# Reshaping a nanobody against a ketosteroid isomerase-like protein

The surface that the nanobody covered on its target, a ketosteroid isomerase-like protein from Nonomuraea fuscirosea, was largely helical, with contributions from loops and a strand. It mixed alanines, leucines and aromatic rings with polar and charged residues, including several aspartates.

Target sequence: MSDDEVRHLFQTVDTFDPDAFAKLLAEDVTMVFGNAEPMVGREAVADGLRAFYATIGGLRHRIVRHWRVGADSIAETEVTYRRLDGKDVSAAAVTIWRTRDDGLISDYRIFIDLAPLYATT

Starting nanobody: QVQLVESGGGLVQAGGSLTLSCVASGRTDNIYLMGWFRQAPGKEREFVAAIFVDDGITNYADSVKGRFTISRDDAKNTVYLQMNSLKPEETAVYYCAAVRVTYVGNSGMLSVYWGQGTQVTVSS

Predicted complex (target, then binder):
Amino acid sequence: MSDDEVRHLFQTVDTFDPDAFAKLLAEDVTMVFGNAEPMVGREAVADGLRAFYATIGGLRHRIVRHWRVGADSIAETEVTYRRLDGKDVSAAAVTIWRTRDDGLISDYRIFIDLAPLYATT
Amino acid sequence: QVQLVESGGGLVQAGGSLTLSCVASGRTDNIYLMGWFRQAPGKEREFVAAIFVDDGITNYADSVKGRFTISRDDAKNTVYLQMNSLKPEETAVYYCAAVRVTYVGNSGMLSVYWGQGTQVTVSS
Repeated sequence: MSDDEVRHLFQTVDTFDPDAFAKLLAEDVTMVFGNAEPMVGREAVADGLRAFYATIGGLRHRIVRHWRVGADSIAETEVTYRRLDGKDVSAAAVTIWRTRDDGLISDYRIFIDLAPLYATT
Repeated sequence: QVQLVESGGGLVQAGGSLTLSCVASGRTDNIYLMGWFRQAPGKEREFVAAIFVDDGITNYADSVKGRFTISRDDAKNTVYLQMNSLKPEETAVYYCAAVRVTYVGNSGMLSVYWGQGTQVTVSS
């Protein structure tokens, strides 16, 4: 996956629009967000993101580096969340996703610690 | 396990008002946020309003600002959605949601719970 394709993925995520992101996904996608239970299906992923996005005011990724291993892509990022109390919180994250031959994502995993986002500091 | 039960839906004329209620029961400790989403026929579920349990901060979709008000009764684990000046395009099933945040070791875990929904129909 080229630098431009990885950049496009995170630009799409950074639009803060679950439906725009869902268009990148296979209908039977599996998504795992941190330690949460897997979400299965494009609509379940979009609904889960809507609920998560209700807890924040926005997000933005900075791509640190990325790799590709066969059909799998791996990105190390720093994600900055805008909290609804006006504070920004950054976290290190690793996202691993699998792309089908038709270009749609069939598996999407985010390794992240969300504890700082929900802390009262 | 958190159970959410919505009530207060029904038929109302355009320009009218309704109040929706959602009662949370079960494992209600560590609920971080409660809110309302809606889904019109053939459309994706969309955010309407949310309230943070600890500090009472609210968030609204742009389409409902100034007309809808979310509030919370801590003693009853209940959130309310006051809907004023309703429009026909706001006909939808309204779902209550709760976001619970717990920890596994040092990592935060987010869990989302949904109610079964309550129908709101706004006639022209």

All structures and binding effects described here were computed, not measured. Residues are numbered sequentially along each chain, without an antibody numbering scheme. Each mutant was made from the template, meaning the best design up to that point.

## p.Met109Gly/p.Leu110Phe

The first mutant changed neighbours in the binder's third complementarity-determining region (CDR3), where Met109 lay against target Asn35 and Leu110 against target Phe52 and Tyr118. Predicted binding was essentially unchanged, and the starting design remained the template. Phenylalanine kept leucine's partners, while glycine lost Asn35 and only grazed target Ala36. The methionine contact may have mattered little, or the swaps may have offset each other.

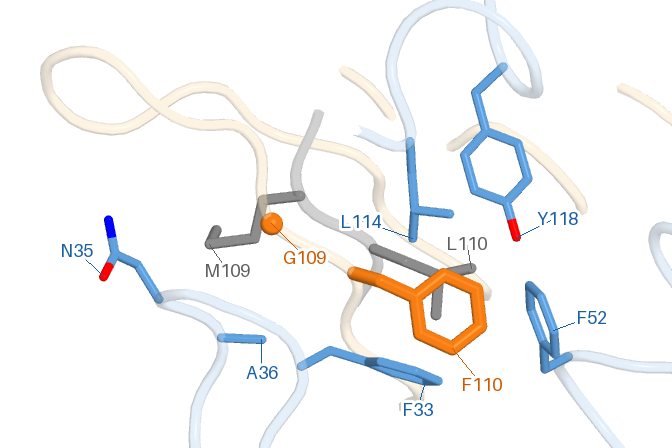
The p.Met109Gly/p.Leu110Phe swaps near target Asn35, Phe52 and Tyr118, with old side chains gray, new ones orange and target residues blue. Throughout, dashed lines are the polar contacts of just the one model drawn; the discussion ignores those that don't recur across predictions.

## p.Leu33Ala/p.Ile57Leu

Leu33 in CDR1 touched target Ala54 and Thr55, and Ile57 in CDR2 touched target Asp85. With both swapped, predicted affinity rose, and this mutant became the template. Ala33 only brushed Thr55, and Leu57 had no lasting partner. These diminished contacts do not explain the gain.

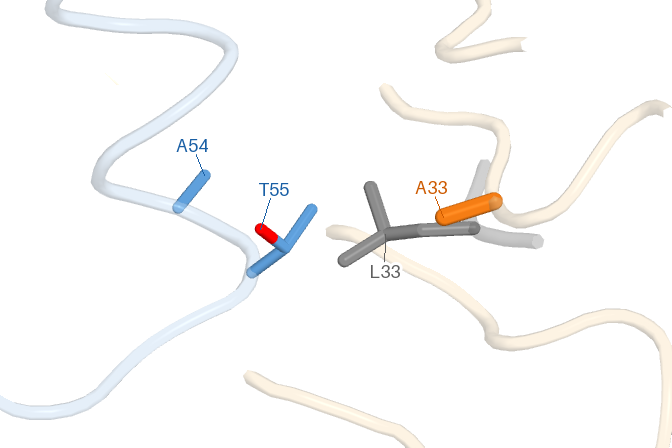
The p.Leu33Ala swap beside target Ala54 and Thr55.

## p.Val101Met/p.Leu110Ser

In CDR3, Val101 and Leu110 both met target Tyr118, with the leucine also reaching target Phe52. The predicted effect was neutral, so neither swap was kept. Met101 added target Leu114, serine made only glancing contacts, and binder Tyr32 gained a hydrogen bond to Tyr118. These additions may have compensated for the lost leucine packing.

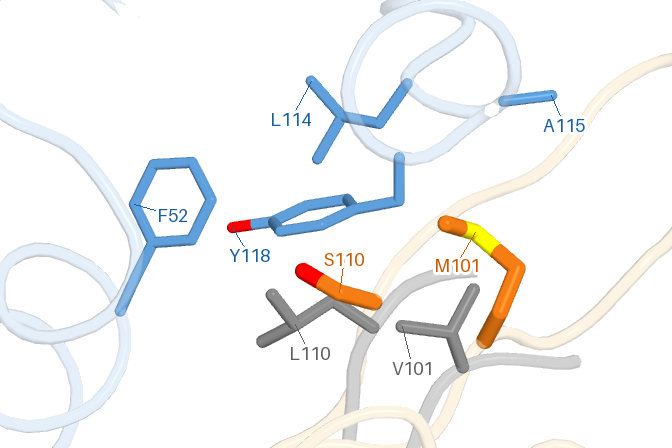
The p.Val101Met/p.Leu110Ser swaps near target Phe52, Leu114 and Tyr118.

## p.Met109Arg

Binder Met109, resting on the target loop at Asn35 and Ala36, was replaced by arginine. Predicted binding improved, and the swap was carried forward. Arg109 lay along Asn35, hydrogen-bonded to its backbone and formed a salt bridge with target Glu37. A long side chain with a charged tip plausibly suited this polar loop, although contacts also shifted elsewhere, leaving the cause uncertain.

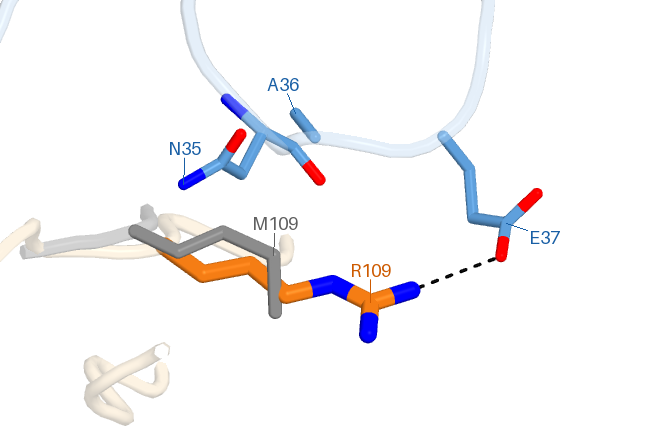
The p.Met109Arg swap beside target Asn35, Ala36 and Glu37.

## p.Val99Ile/p.Ser107Asp

Within CDR3, Val99 contacted target Ala51 and Ser107 hydrogen-bonded to target Asn35. By the model, the double mutant was about as likely to bind as the template, which was retained. Both contacts survived, but Asp107 placed a negative charge near target Asp113, and binder Arg109 lost its salt bridge. Apparently these electrostatic changes cost little, unless isoleucine offset them.

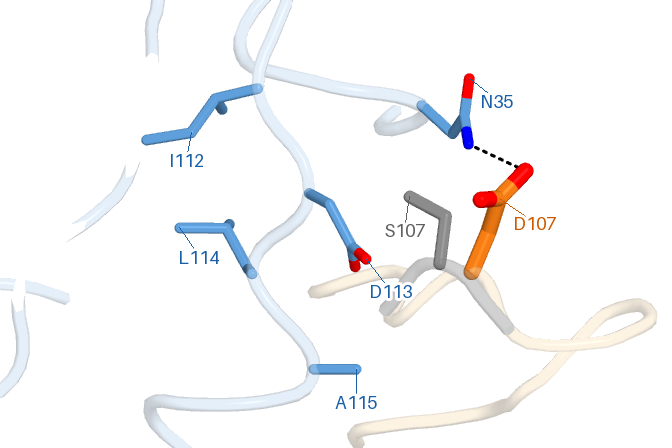
The p.Ser107Asp swap near target Asn35 and Asp113.

## p.Tyr103Trp/p.Leu110Met

Before these CDR3 swaps, Tyr103 touched target Ala115 and Leu110 touched target Phe52. The predicted effect was positive, and both entered the template. Trp103 spanned target Ala115, Tyr118 and Ala119, while Met110 reached target Phe33 as well as Phe52. The broader ring and flexible methionine probably buried more nonpolar surface, though their contributions could not be separated.

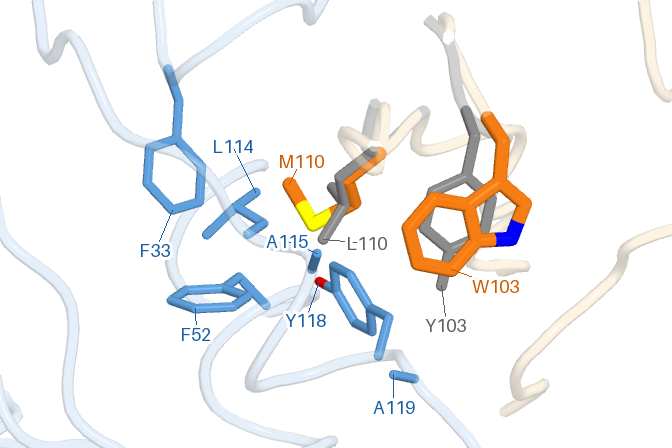
The p.Tyr103Trp/p.Leu110Met swaps among target Phe33, Phe52, Ala115, Tyr118 and Ala119.

## p.Asn59Phe

Asn59 in CDR2 hydrogen-bonded to the backbone of target Ala54 and leaned on target Leu84. With phenylalanine there, predicted affinity fell sharply, and the mutant was discarded. The ring still met Leu84 but could not form the hydrogen bond, and binder Leu57 lost its own contact with Leu84. A small polar group seemed more valuable here than hydrophobic bulk.

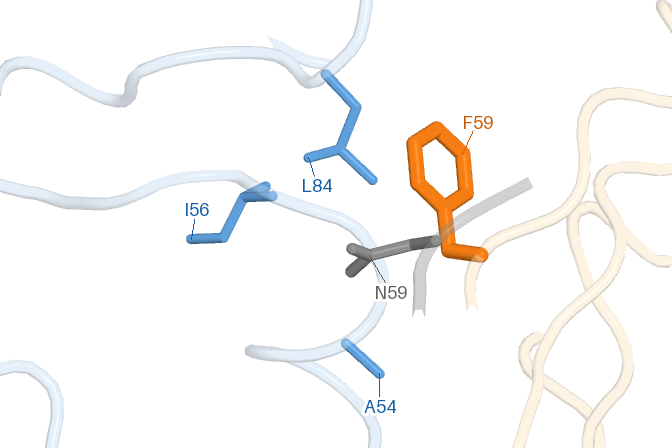
The p.Asn59Phe swap near target Ala54 and Leu84.

## p.Tyr32Gln

Tyr32 in CDR1 rested against both target Thr55 and Tyr118. Swapping it for glutamine greatly reduced predicted binding, so tyrosine stayed. Gln32 retained only Tyr118, suggesting that a flexible amide could not bridge the two target residues as the flat ring had.

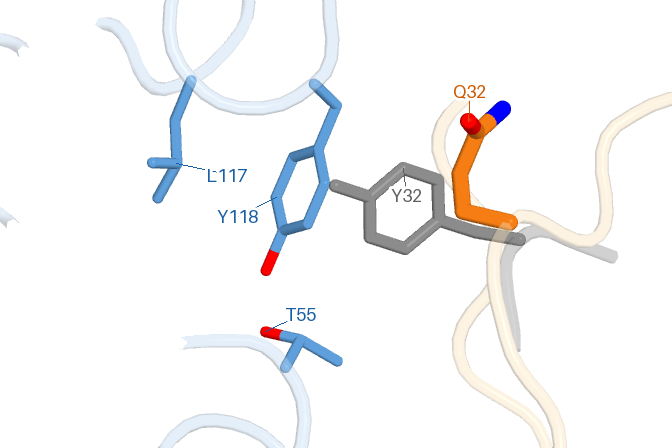
The p.Tyr32Gln swap beside target Thr55, Leu117 and Tyr118.

## p.Tyr32Ser

The same binder tyrosine, spanning target Thr55 and Tyr118, was next changed to serine. This mutant was far less likely to bind, by the model, and was set aside. Ser32 scarcely reached Tyr118, and binder Trp103 also lost contact with that residue. A hydroxyl on a short side chain appeared to be no substitute for the ring, which may also have supported nearby packing.

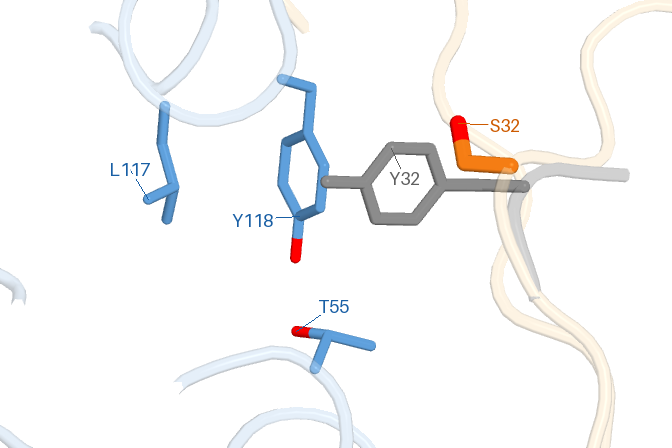
The p.Tyr32Ser swap beside target Thr55, Leu117 and Tyr118.

## p.Val112Ile

Val112 in CDR3 sat against target Ala51. Lengthening it to isoleucine left predicted binding about the same, and the template stood. Ile112 added target Gly48, but binder Val99 lost Ala51, so the extra carbon may simply have redistributed packing along the helix.

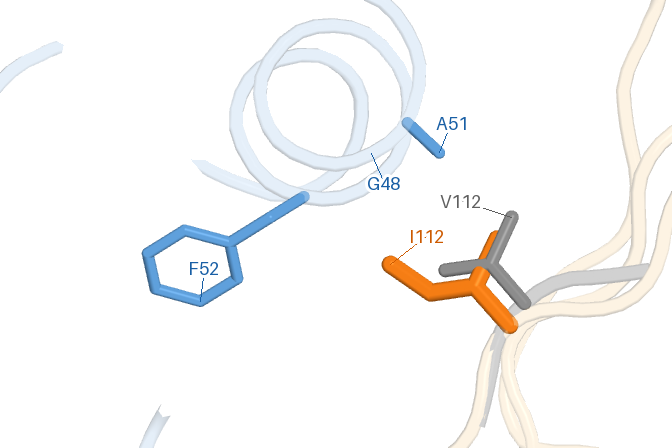
The p.Val112Ile swap near target Gly48, Ala51 and Phe52.

## p.Tyr32Phe/p.Met110Ile

This mutant altered binder Tyr32, which touched target Thr55 and Tyr118, and binder Met110, which touched target Phe33 and Phe52. The predicted effect was negative, and neither swap was adopted. Both new residues kept those partners, and Ile110 added target Leu114 and Tyr118, so the contacts do not account for the decline. The missing hydroxyl or isoleucine's branched shape could have been responsible.

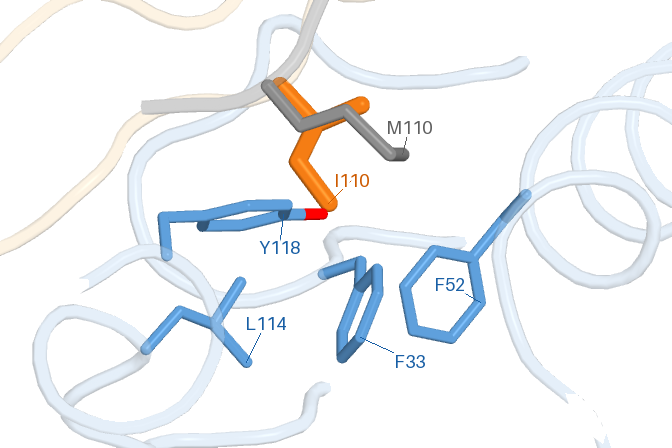
The p.Met110Ile swap among target Phe33, Phe52, Leu114 and Tyr118.

## p.Arg109Val

Valine replaced binder Arg109, which had a hydrogen bond to the backbone of target Asn35 and a salt bridge to target Glu37. Predicted affinity held roughly steady, and arginine remained in the template. Val109 touched Asn35 but made neither polar interaction. Despite arginine's earlier benefit, those bonds appeared dispensable in this background.

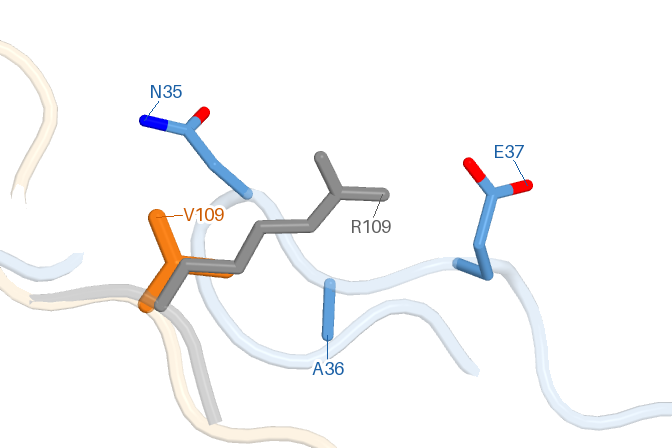
The p.Arg109Val swap beside target Asn35, Ala36 and Glu37.

## p.Gly108Pro

Gly108 in CDR3 only skimmed target Asp113, Leu114 and Ala115. Proline improved predicted binding, giving a new template. Pro108 nestled against target Leu114, Ala115 and Tyr118 and made a backbone hydrogen bond to target Asn35, although binder Arg109 lost its salt bridge. The ring probably helped by supplying nonpolar surface, and perhaps by stiffening the loop.

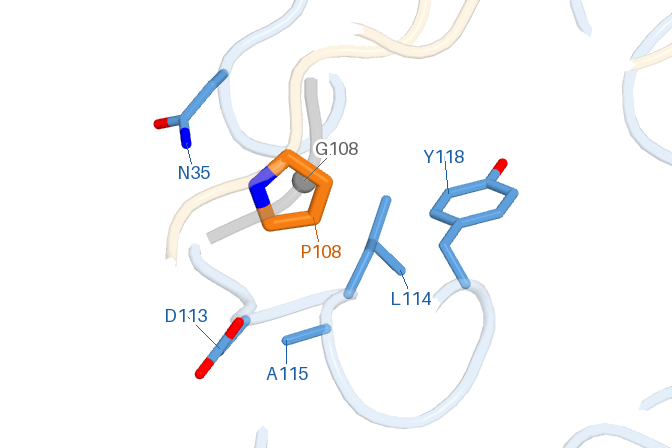
The p.Gly108Pro swap among target Asn35, Leu114, Ala115 and Tyr118.

## p.Val112Ile in the Pro108 template

Binder Val112, still against target Ala51, was again swapped for isoleucine. No appreciable change in predicted affinity followed, and valine was kept. Ile112 once more reached target Gly48, while binder Phe37 gained Ala51 and binder Arg109 recovered its salt bridge. These extra contacts seemingly added little.

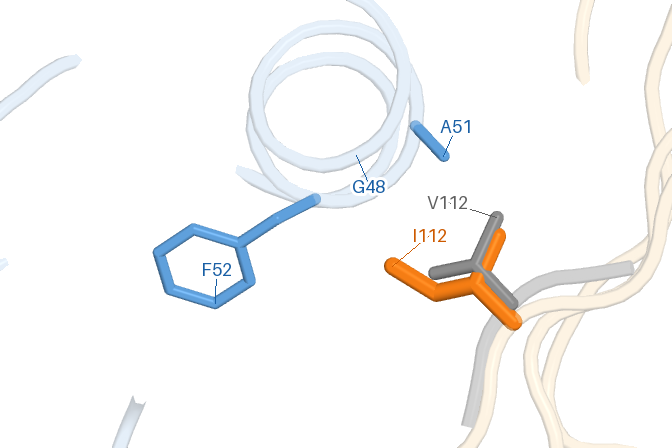
The p.Val112Ile swap with target Gly48, Ala51 and Phe52.

## p.Leu57Ile

Leu57 in CDR2, by now touching target Leu84, was returned to its original isoleucine. Predicted binding was effectively unchanged, so the template kept leucine. Ile57 met target Asp85 instead, and the salt bridge from binder Arg109 reappeared. Either isomer seemed acceptable, hinting that p.Leu33Ala drove the earlier paired gain, though the background had since changed.

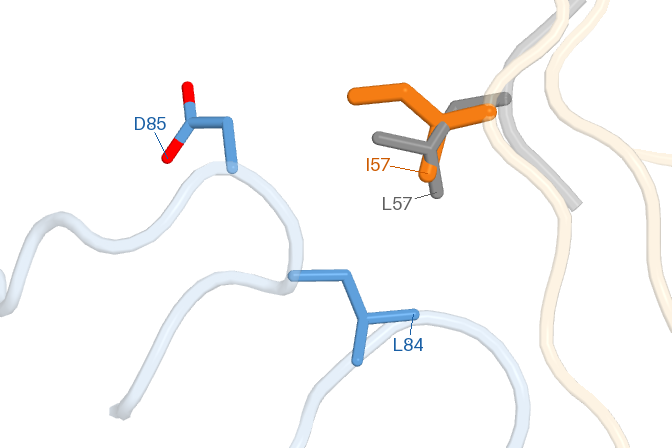
The p.Leu57Ile swap beside target Leu84 and Asp85.

## p.Leu33Ala/p.Ile57Leu/p.Tyr103Trp/p.Gly108Pro/p.Met109Arg/p.Leu110Met

The best design overall was the template established by p.Gly108Pro, carrying these six swaps. Its predicted binding was greatly improved over the starting nanobody, and its interface was modelled with confidence.

Final nanobody: QVQLVESGGGLVQAGGSLTLSCVASGRTDNIYAMGWFRQAPGKEREFVAAIFVDDGLTNYADSVKGRFTISRDDAKNTVYLQMNSLKPEETAVYYCAAVRVTWVGNSPRMSVYWGQGTQVTVSS

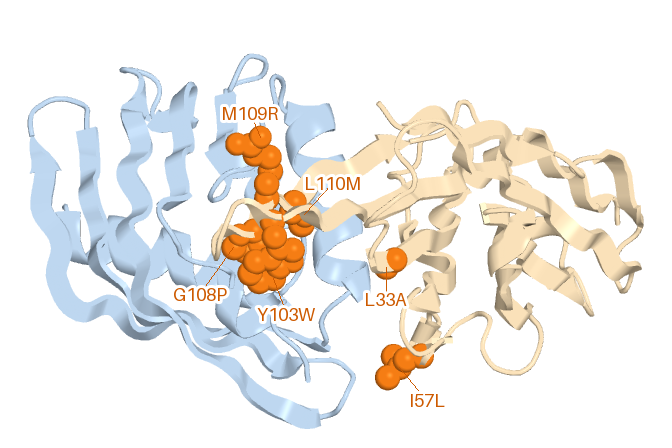
The whole final complex, with the target pale blue, the binder pale orange and side chains that differ from the start as orange spheres.

Against this target, the predictions favored aromatic and nonpolar packing around target Tyr118, supplied by binder Tyr32, Val101, Trp103 and Pro108. Binder Met110, favored jointly with Trp103, extended that packing to target Phe33 and Phe52. Elsewhere on the binder, they favored a small hydrogen-bonding side chain at position 59 and probably a small residue at 33. Arginine suited position 109, although valine later served about as well, and positions 57 and 112 tolerated similar aliphatic residues. Framework Glu44 and Arg45, never varied, formed salt bridges with target Arg50 and Asp47, respectively.

The swaps to avoid, by the model, were those that replaced the Tyr32 ring with a smaller polar group or put a bulky hydrophobe in place of Asn59. The p.Tyr32Phe/p.Met110Ile pair was also disfavored, showing that additional contacts alone did not ensure better predicted binding.